# A nanobody at the helical face of an HTH_3 regulator

The surface covered by this nanobody was a helical patch on an HTH_3 family transcriptional regulator from Flavobacteriaceae. It combined acidic glutamates with the nonpolar side chains of a phenylalanine, a methionine and an alanine.

Target sequence, possibly one domain of the protein: MGKFDKSSDVATDMIFKFIKDRMKEKQITQFELAEMIGINESTLIRNFKKETAMPLATYLKICGALELRPYLIPAEADKNYMQRMFFN

Starting nanobody (VHH): QVQLQESGGGLVQPGGSLRLSCAASGSISGMNILGWYRQDPGKGRELVALILKVGTTYYAGSVKGRFTISRDNAKNTVYLEMSSLKPEDTAVYYCNAIKRIGEHEREDFWGQGTQVTVSS

Backbone model:
């Protein structure tokens, strides 16, 4: 078992839950999202079920379609570092 | 069966504006997605804009802020207002309507396309 496998799996579930909550908020179905990002709905369904790994490009397109800006925050970040991130 | 007919294309100078119309032979109020795509010869169609059944709109990054999709359900018509046109917007523009008819089934309807040419 790889050192980060469990934390990766948990983080993926948290991201997918956030995405699905955002879809509900915007009233966008999986069918509509798939069309917006240019993939088959069946592919998106398998990615959300973690039956196939979601490509990073697909994740980023979903973020764009749902008006989400994904940030990477260093674990040692403080208040000043996070304020600088907003200028990206 | 719904038939779609585009109009409003033409030749325009850079910075100009055009309004495309897509008239449907039947009701569009039941369509899940209405949209505009564009295509250069020998290339695949690329998404330009979508309007969802609930009215939410989505734009390709290259046209966001310059193009506006809208619909008039009473007239069964979809519009694309194009402004600040650039030479790279030159393409055949296709109207598309999508209706979900089952869990794994959909119907796509396409127009014949209308040419937009942006040239100095």

All structures and outcomes here came from computer prediction, and none was confirmed by experiment. Residues are numbered sequentially along each chain, without an antibody numbering scheme.

At the start, the binder's Asn32 and Ile33 in CDR1 lay against the target's Phe31, with Ile33 also reaching Glu32 and Glu35. CDR2 placed Leu50, Leu52 and Tyr58 across the target's Glu32, Glu35, Met36 and Ala65, while framework Tyr37 hydrogen-bonded to Glu35. CDR3 brought Ile98, Arg100 and Arg106 against Phe31. Each mutant was built from, and compared with, the best design so far, called the baseline.

## CDR2 and the CDR3 arginines

Per the model, L52H moved binding sharply downward from the baseline. The binder's Leu52 had rested against the target's Glu32, whereas the histidine mutant had no reliable docked position. A rigid imidazole ring may have been a poor fit for the space beside that glutamate.

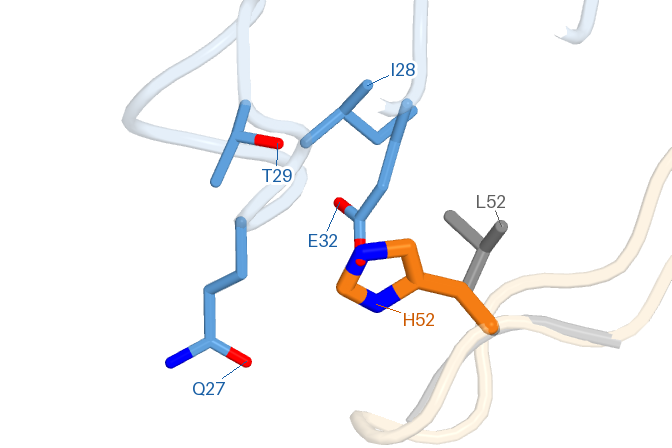
L52H laid onto the baseline's pose near the target's Gln27, Ile28 and Glu32, with the old side chain gray, the new one orange and target residues blue. Each close-up shows one of several predicted models, with close polar atoms joined by dashes; the text counts only contacts that most of the models share.

Owing to R100S, the predicted complex weakened. Arg100 in CDR3 had done double duty, lying against the target's Phe31 and forming a salt bridge with Glu41. Serine is short and uncharged, so it probably could do neither job, and the model could not place the mutant with confidence.

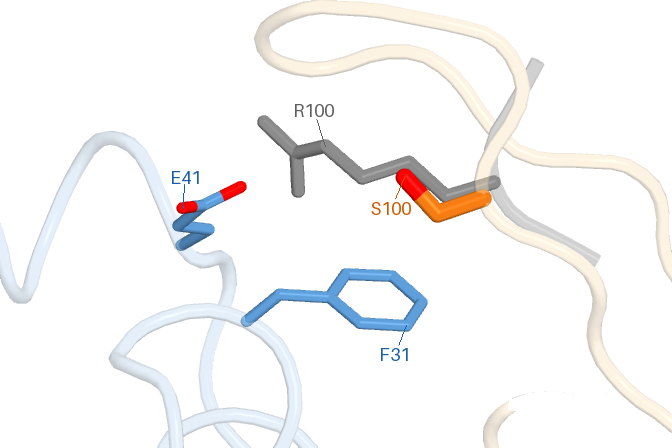
R100S with the target's Phe31 and Glu41.

In the mutant combining Y58K and R106L, the modelled interaction was greatly weakened. The binder's Tyr58 had covered the target's Met36 and Ala65, while Arg106 had touched Phe31 and paired with Glu35. An aromatic ring and a salt bridge were given up together, so the uncertain docking could not be assigned to either replacement.

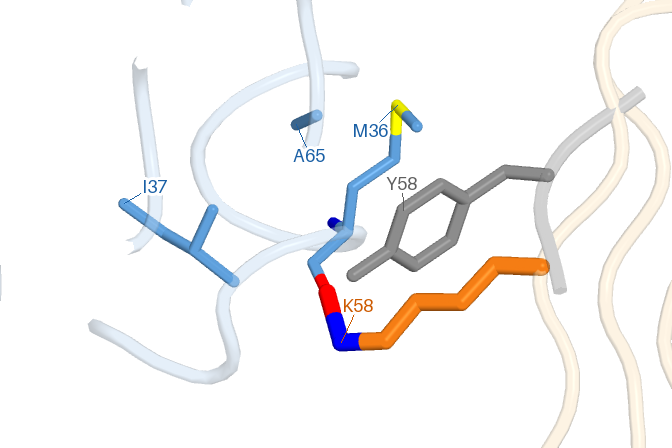
Y58K with the target's Met36, Ile37 and Ala65.

After R100I, predicted binding fell far below the baseline, and no dependable pose emerged. Isoleucine might seem a reasonable neighbour for the target's Phe31, but it cannot pair with Glu41 as Arg100 had. Nonpolar bulk was apparently no substitute for arginine's reach and charge.

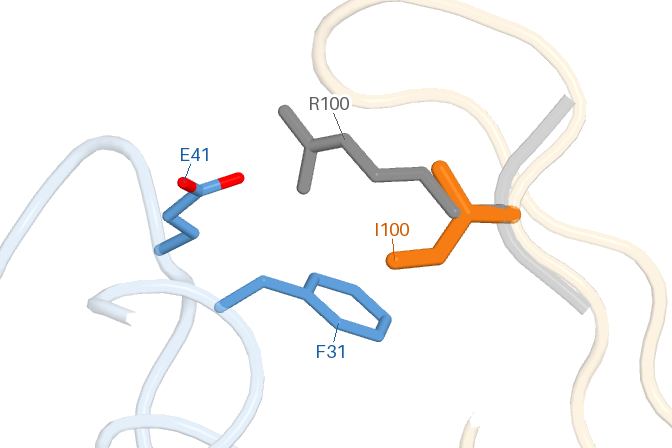
R100I with the target's Phe31 and Glu41.

With Y58K and R106Y together, the computed complex became much weaker and its geometry was unresolved. Tyrosine at binder position 106 could in principle meet the target's Phe31 and donate a hydrogen bond to Glu35, though without a positive charge. Because lysine again replaced the ring over Met36 and Ala65, the individual effects remained entangled.

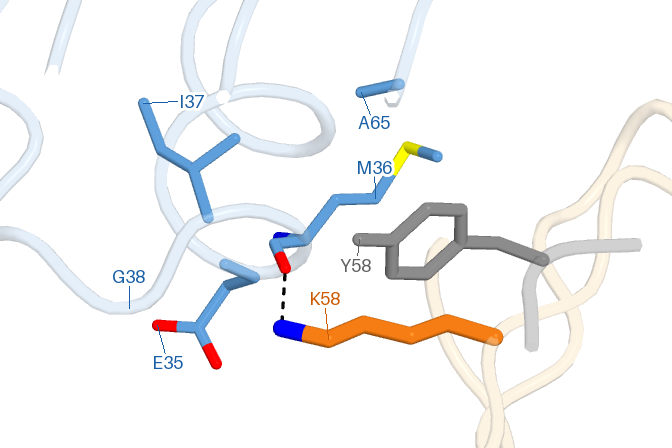
Y58K with the target's Glu35, Met36 and Ala65.

In the R106I mutant, the predicted interaction was severely weakened. Here the arginine was replaced alone, showing that a change at this position was enough to leave the docking uncertain. Loss of its salt bridge to the target's Glu35 was a likely cause, perhaps along with a poorer fit against Phe31.

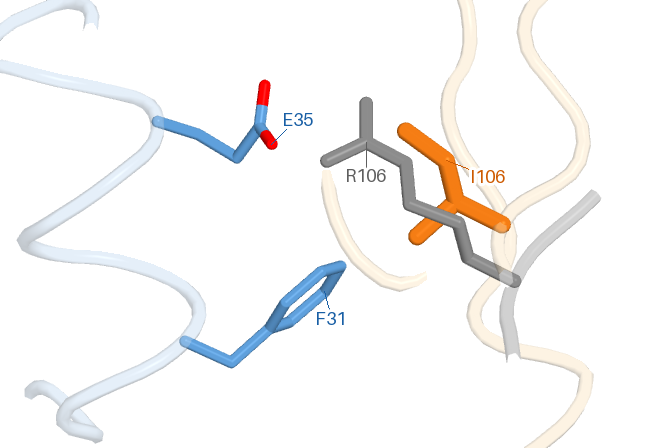
R106I with the target's Phe31 and Glu35.

Pairing L52K with Y58F in CDR2 sent modelled binding steeply downward. Lysine offered an opposite charge to the target's Glu32, where leucine had simply packed, and phenylalanine kept a ring for Met36 and Ala65 while dropping the hydroxyl. Both sounded plausible chemically, yet the mutant found no convincing placement, leaving no contacts to show which was responsible.

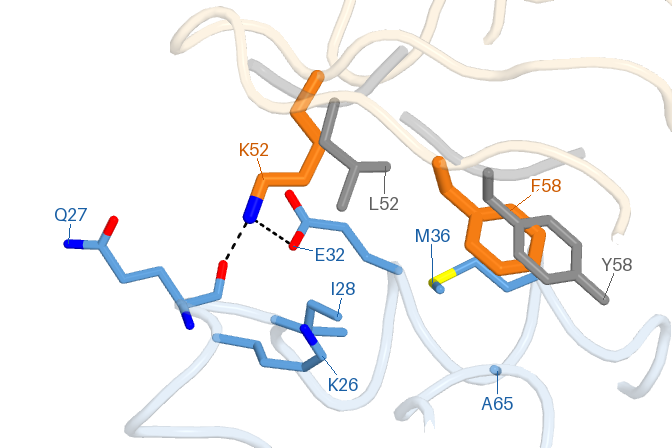
L52K and Y58F with the target's Gln27, Glu32, Met36 and Ala65.

As a result of R100Y and R106D, the predicted complex weakened greatly and lacked a well-defined pose. The pair removed the arginines that had bridged to the target's Glu41 and Glu35. Aspartate also put negative charge where Glu35 had met a positive partner, which may have added repulsion, though neither replacement was isolated.

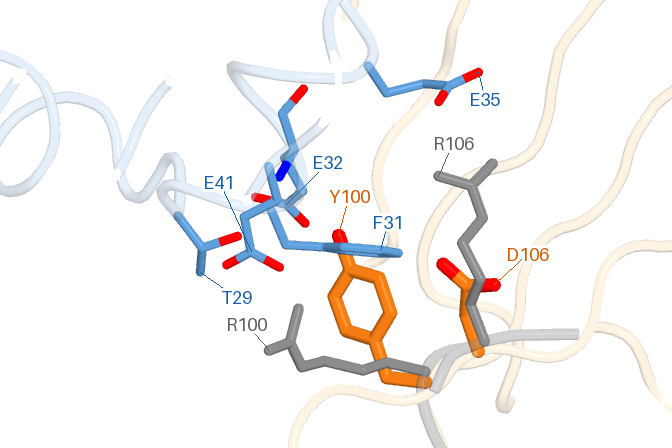
R100Y and R106D laid onto the baseline's pose near the target's Phe31, Glu35 and Glu41.

## CDR1 and CDR2 along the Phe31 to Met36 stretch

In the L50D mutant, the computed interaction was much weaker. The binder's Leu50 had packed against the target's Glu35 and Met36, and the model could not settle on a position once it was aspartate. A short carboxylate would be expected to repel the glutamate and offer little to the nonpolar methionine.

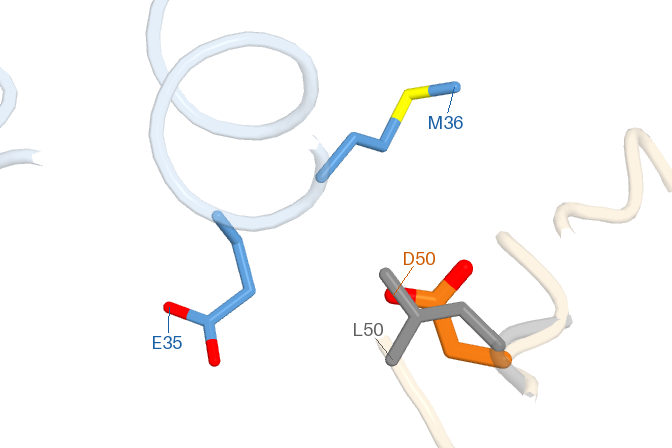
L50D laid onto the baseline's pose near the target's Glu35 and Met36.

Per the model, N32K lowered binding relative to the baseline. Asn32 in CDR1 had lain against the target's Phe31, and the lysine mutant could not be docked reliably. Extra positive charge near an acidic surface was evidently not enough, perhaps because this spot suited a more compact side chain.

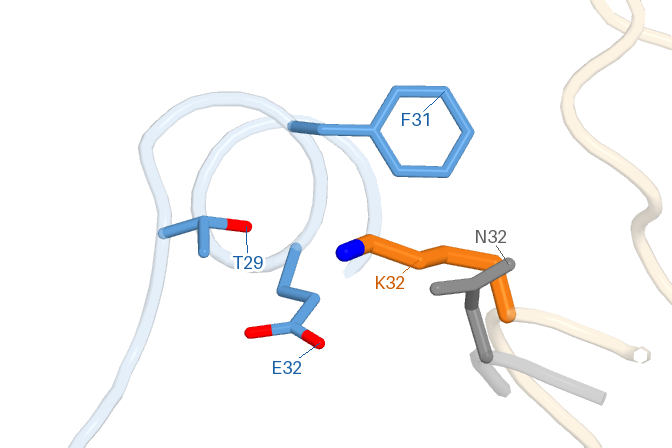
N32K with the target's Thr29, Phe31 and Glu32.

Owing to L52N, the predicted complex strengthened, and this mutant became the baseline. Asn52 still packed against the target's Glu32 as leucine had, but now also hydrogen-bonded to it and to the backbone of Gln27. More of CDR2 engaged as well: Val54 met the target's Gln27, and Thr56 touched Ile28 and hydrogen-bonded to the backbone of Lys26. A small neutral amide seemed to supply a polar fit that the larger histidine had not.

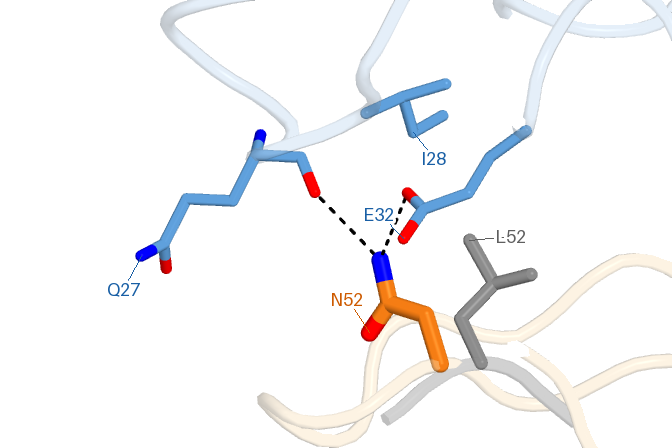
L52N with the target's Gln27, Ile28 and Glu32.

## CDR3 against Phe31

In the R100P mutant, built on the Asn52 baseline, the modelled interaction was greatly weakened and no trustworthy pose remained. Proline could not reproduce arginine's span from the target's Phe31 to Glu41. Its ring also restricts the backbone, which may have distorted CDR3.

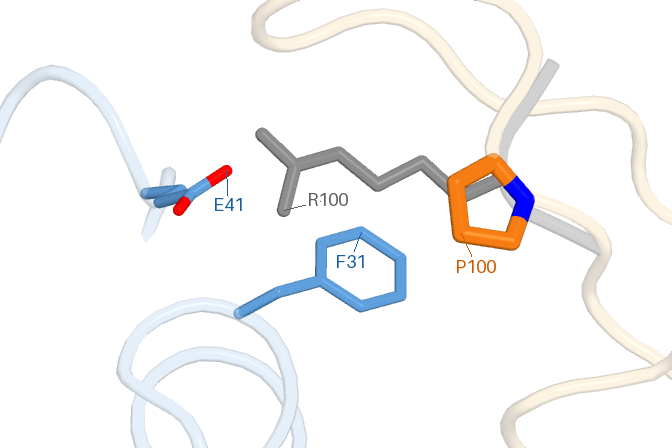
R100P with the target's Phe31 and Glu41.

Predicted binding after R106F dropped far below the baseline, again with uncertain docking. Phenylalanine might have stacked with the target's Phe31, but it had no charge to offer Glu35. Together with the isoleucine result, this suggested that position 106 needed more than nonpolar contact.

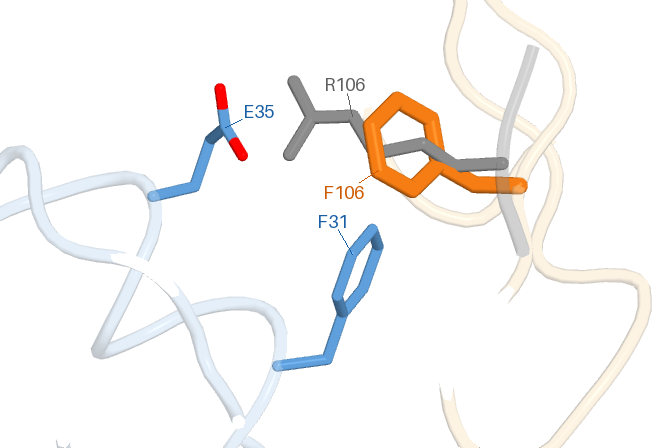
R106F with the target's Phe31 and Glu35.

## Around Gln27 and Glu32

With I33L in CDR1 and V54P in CDR2, the computed complex strengthened, and both replacements joined Asn52 in the baseline. Leu33 kept isoleucine's contacts with the target's Glu32 and Glu35 but no longer touched Phe31. Pro54 lay against Gln27 as valine had, and the binder's Tyr58 gained a hydrogen bond to the backbone of the target's Met36. Proline may have steadied the loop, or leucine may have eased the fit, but neither was tested alone.

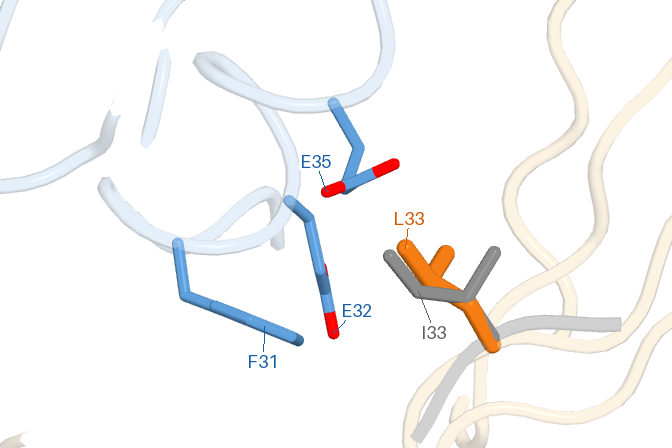
I33L with the target's Phe31, Glu32 and Glu35.

In the N52D mutant, the predicted interaction was sharply weakened. Aspartate is nearly the same shape as asparagine and still touched the target's Glu32, but it lost the hydrogen bonds to that residue and to Gln27 and brought like charges together. The binder's Pro54 and Thr56 also let go of the target's Lys26 to Ile28 segment, although Leu33 regained Phe31. The comparison pointed to the neutral, hydrogen-donating amide as the useful feature.

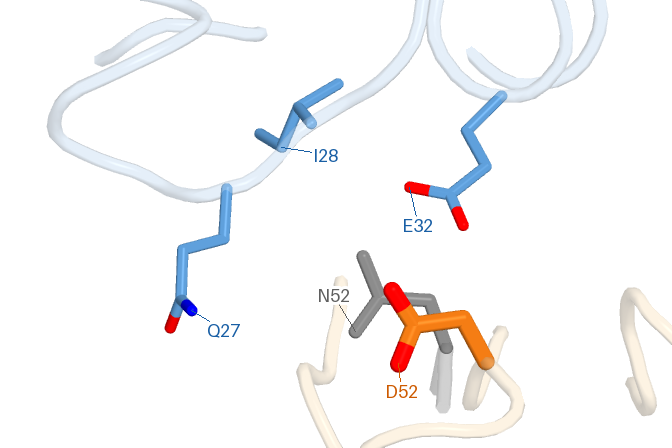
N52D with the target's Gln27, Ile28 and Glu32.

Per the model, L33Y combined with Y58F moved binding far downward, and the nanobody shifted on the target. Tyr33 reached Phe31 and hydrogen-bonded to Glu32, but lost leucine's contact with Glu35. Phe58, lacking the hydroxyl that could bond to the Met36 backbone, left Met36 and Ala65 for Ile28 and Glu32.

The binder's Leu47 picked up Glu35, but Leu50 lost Met36, and Asn52 lost its bond to Gln27 and its packing on Glu32. Added bulk, the missing hydroxyl or both could have driven the rearrangement.

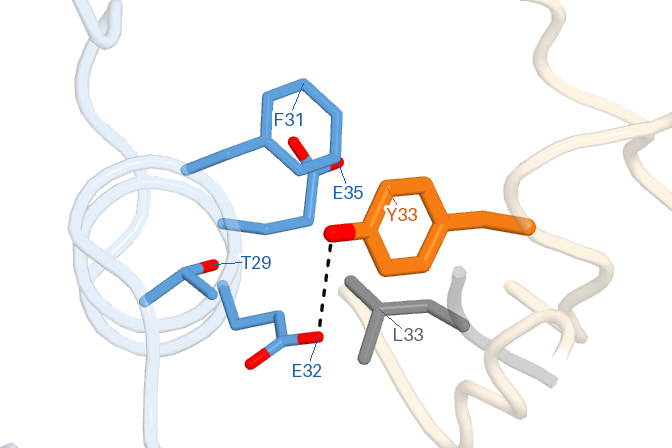
L33Y with the target's Phe31, Glu32 and Glu35.

## Met36 and the Glu41 edge

Owing to Y58R, the predicted complex weakened greatly, with no secure placement. This single replacement removed a ring that had covered the target's Met36 and Ala65 and a hydroxyl suited to the Met36 backbone. Arginine can donate hydrogen bonds too, but its flexible, charged side chain probably matched this nonpolar spot poorly.

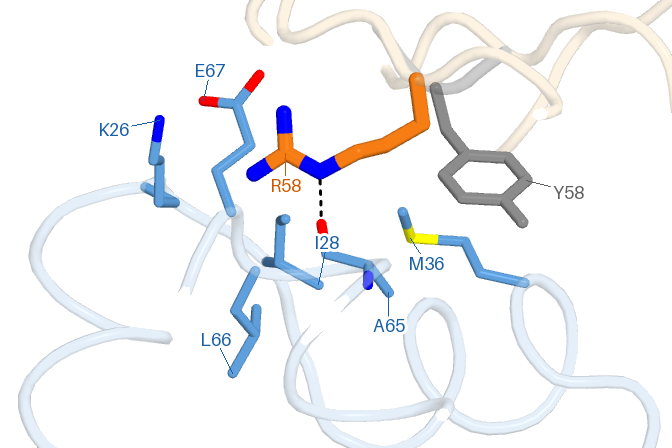
Y58R with the target's Met36, Ala65 and Glu67.

In the L50Q mutant, the modelled interaction was weakened. Glutamine only grazed the target's Glu35 and Met36, where leucine had packed, and the binder's Tyr58 lost its hydrogen bond to Met36. As with aspartate earlier, a polar group seemed unable to replace leucine, whose fit may also have helped position Tyr58.

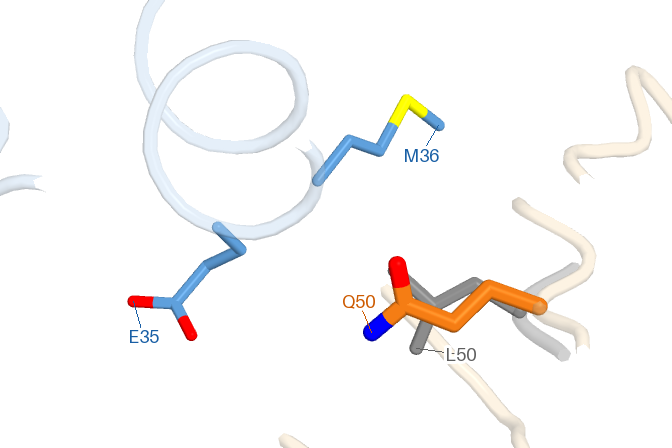
L50Q with the target's Glu35 and Met36.

After R100A, predicted binding moved below the baseline. Alanine made no persistent contact with the target, giving up both Phe31 and the salt bridge to Glu41, and a regained contact between the binder's Leu33 and Phe31 did not compensate. Alanine and serine each cost less than isoleucine or proline against their respective baselines, hinting that an awkward shape added to the penalty of losing arginine.

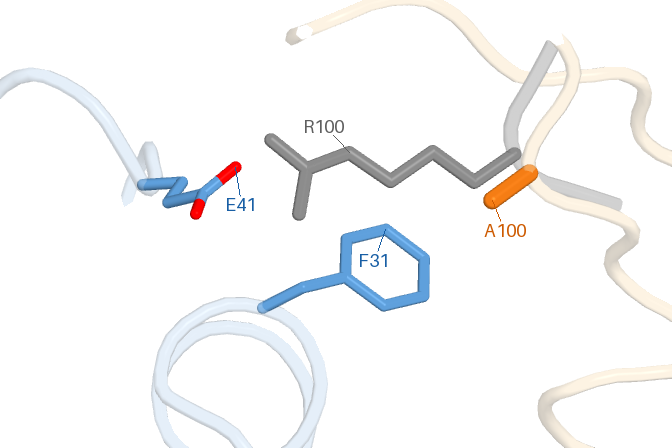
R100A with the target's Phe31 and Glu41.

## The interface as a whole

The best design carried I33L, L52N and V54P. It was predicted to bind far better than the starting nanobody, with moderate confidence in the modelled interface. That interface also included a salt bridge from framework Lys64 to the target's Glu67, whose contribution was not tested.

Final nanobody: QVQLQESGGGLVQPGGSLRLSCAASGSISGMNLLGWYRQDPGKGRELVALINKPGTTYYAGSVKGRFTISRDNAKNTVYLEMSSLKPEDTAVYYCNAIKRIGEHEREDFWGQGTQVTVSS

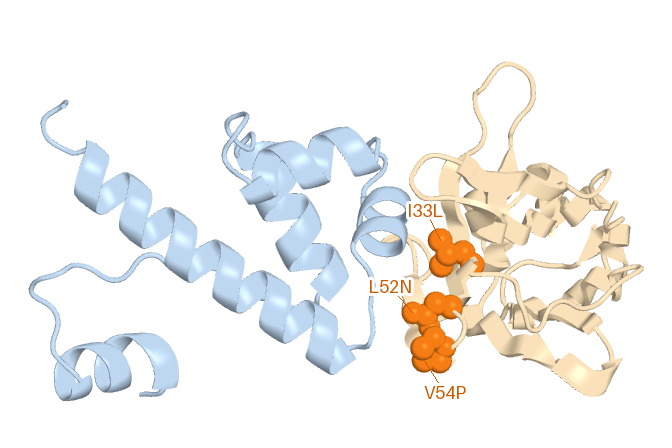
The final complex, with the target pale blue, the binder pale orange and the side chains that differ from the start as orange spheres.

In CDR3, the predictions favored arginine at binder positions 100 and 106, long enough to lie against the target's Phe31 while pairing with Glu41 and Glu35. Over Met36, they favored nonpolar leucine at 50 and tyrosine at 58, with its ring for packing and its hydroxyl for the backbone. At 52 they favored asparagine, a small neutral donor that could link Glu32 to the Gln27 backbone and was accompanied by further CDR2 contacts along Lys26 to Ile28. Leucine at 33 and proline at 54 were supported only as a pair.

The predictions argued against removing either arginine, putting acidic residues at 50 or 52 next to the target's glutamates, or using a polar side chain at 50 or a large one at 52. They also disfavored lysine at 32 and arginine at 58. Although this surface was acidic, positive charge was favored only where it met a specific glutamate and fitted the neighbouring residues.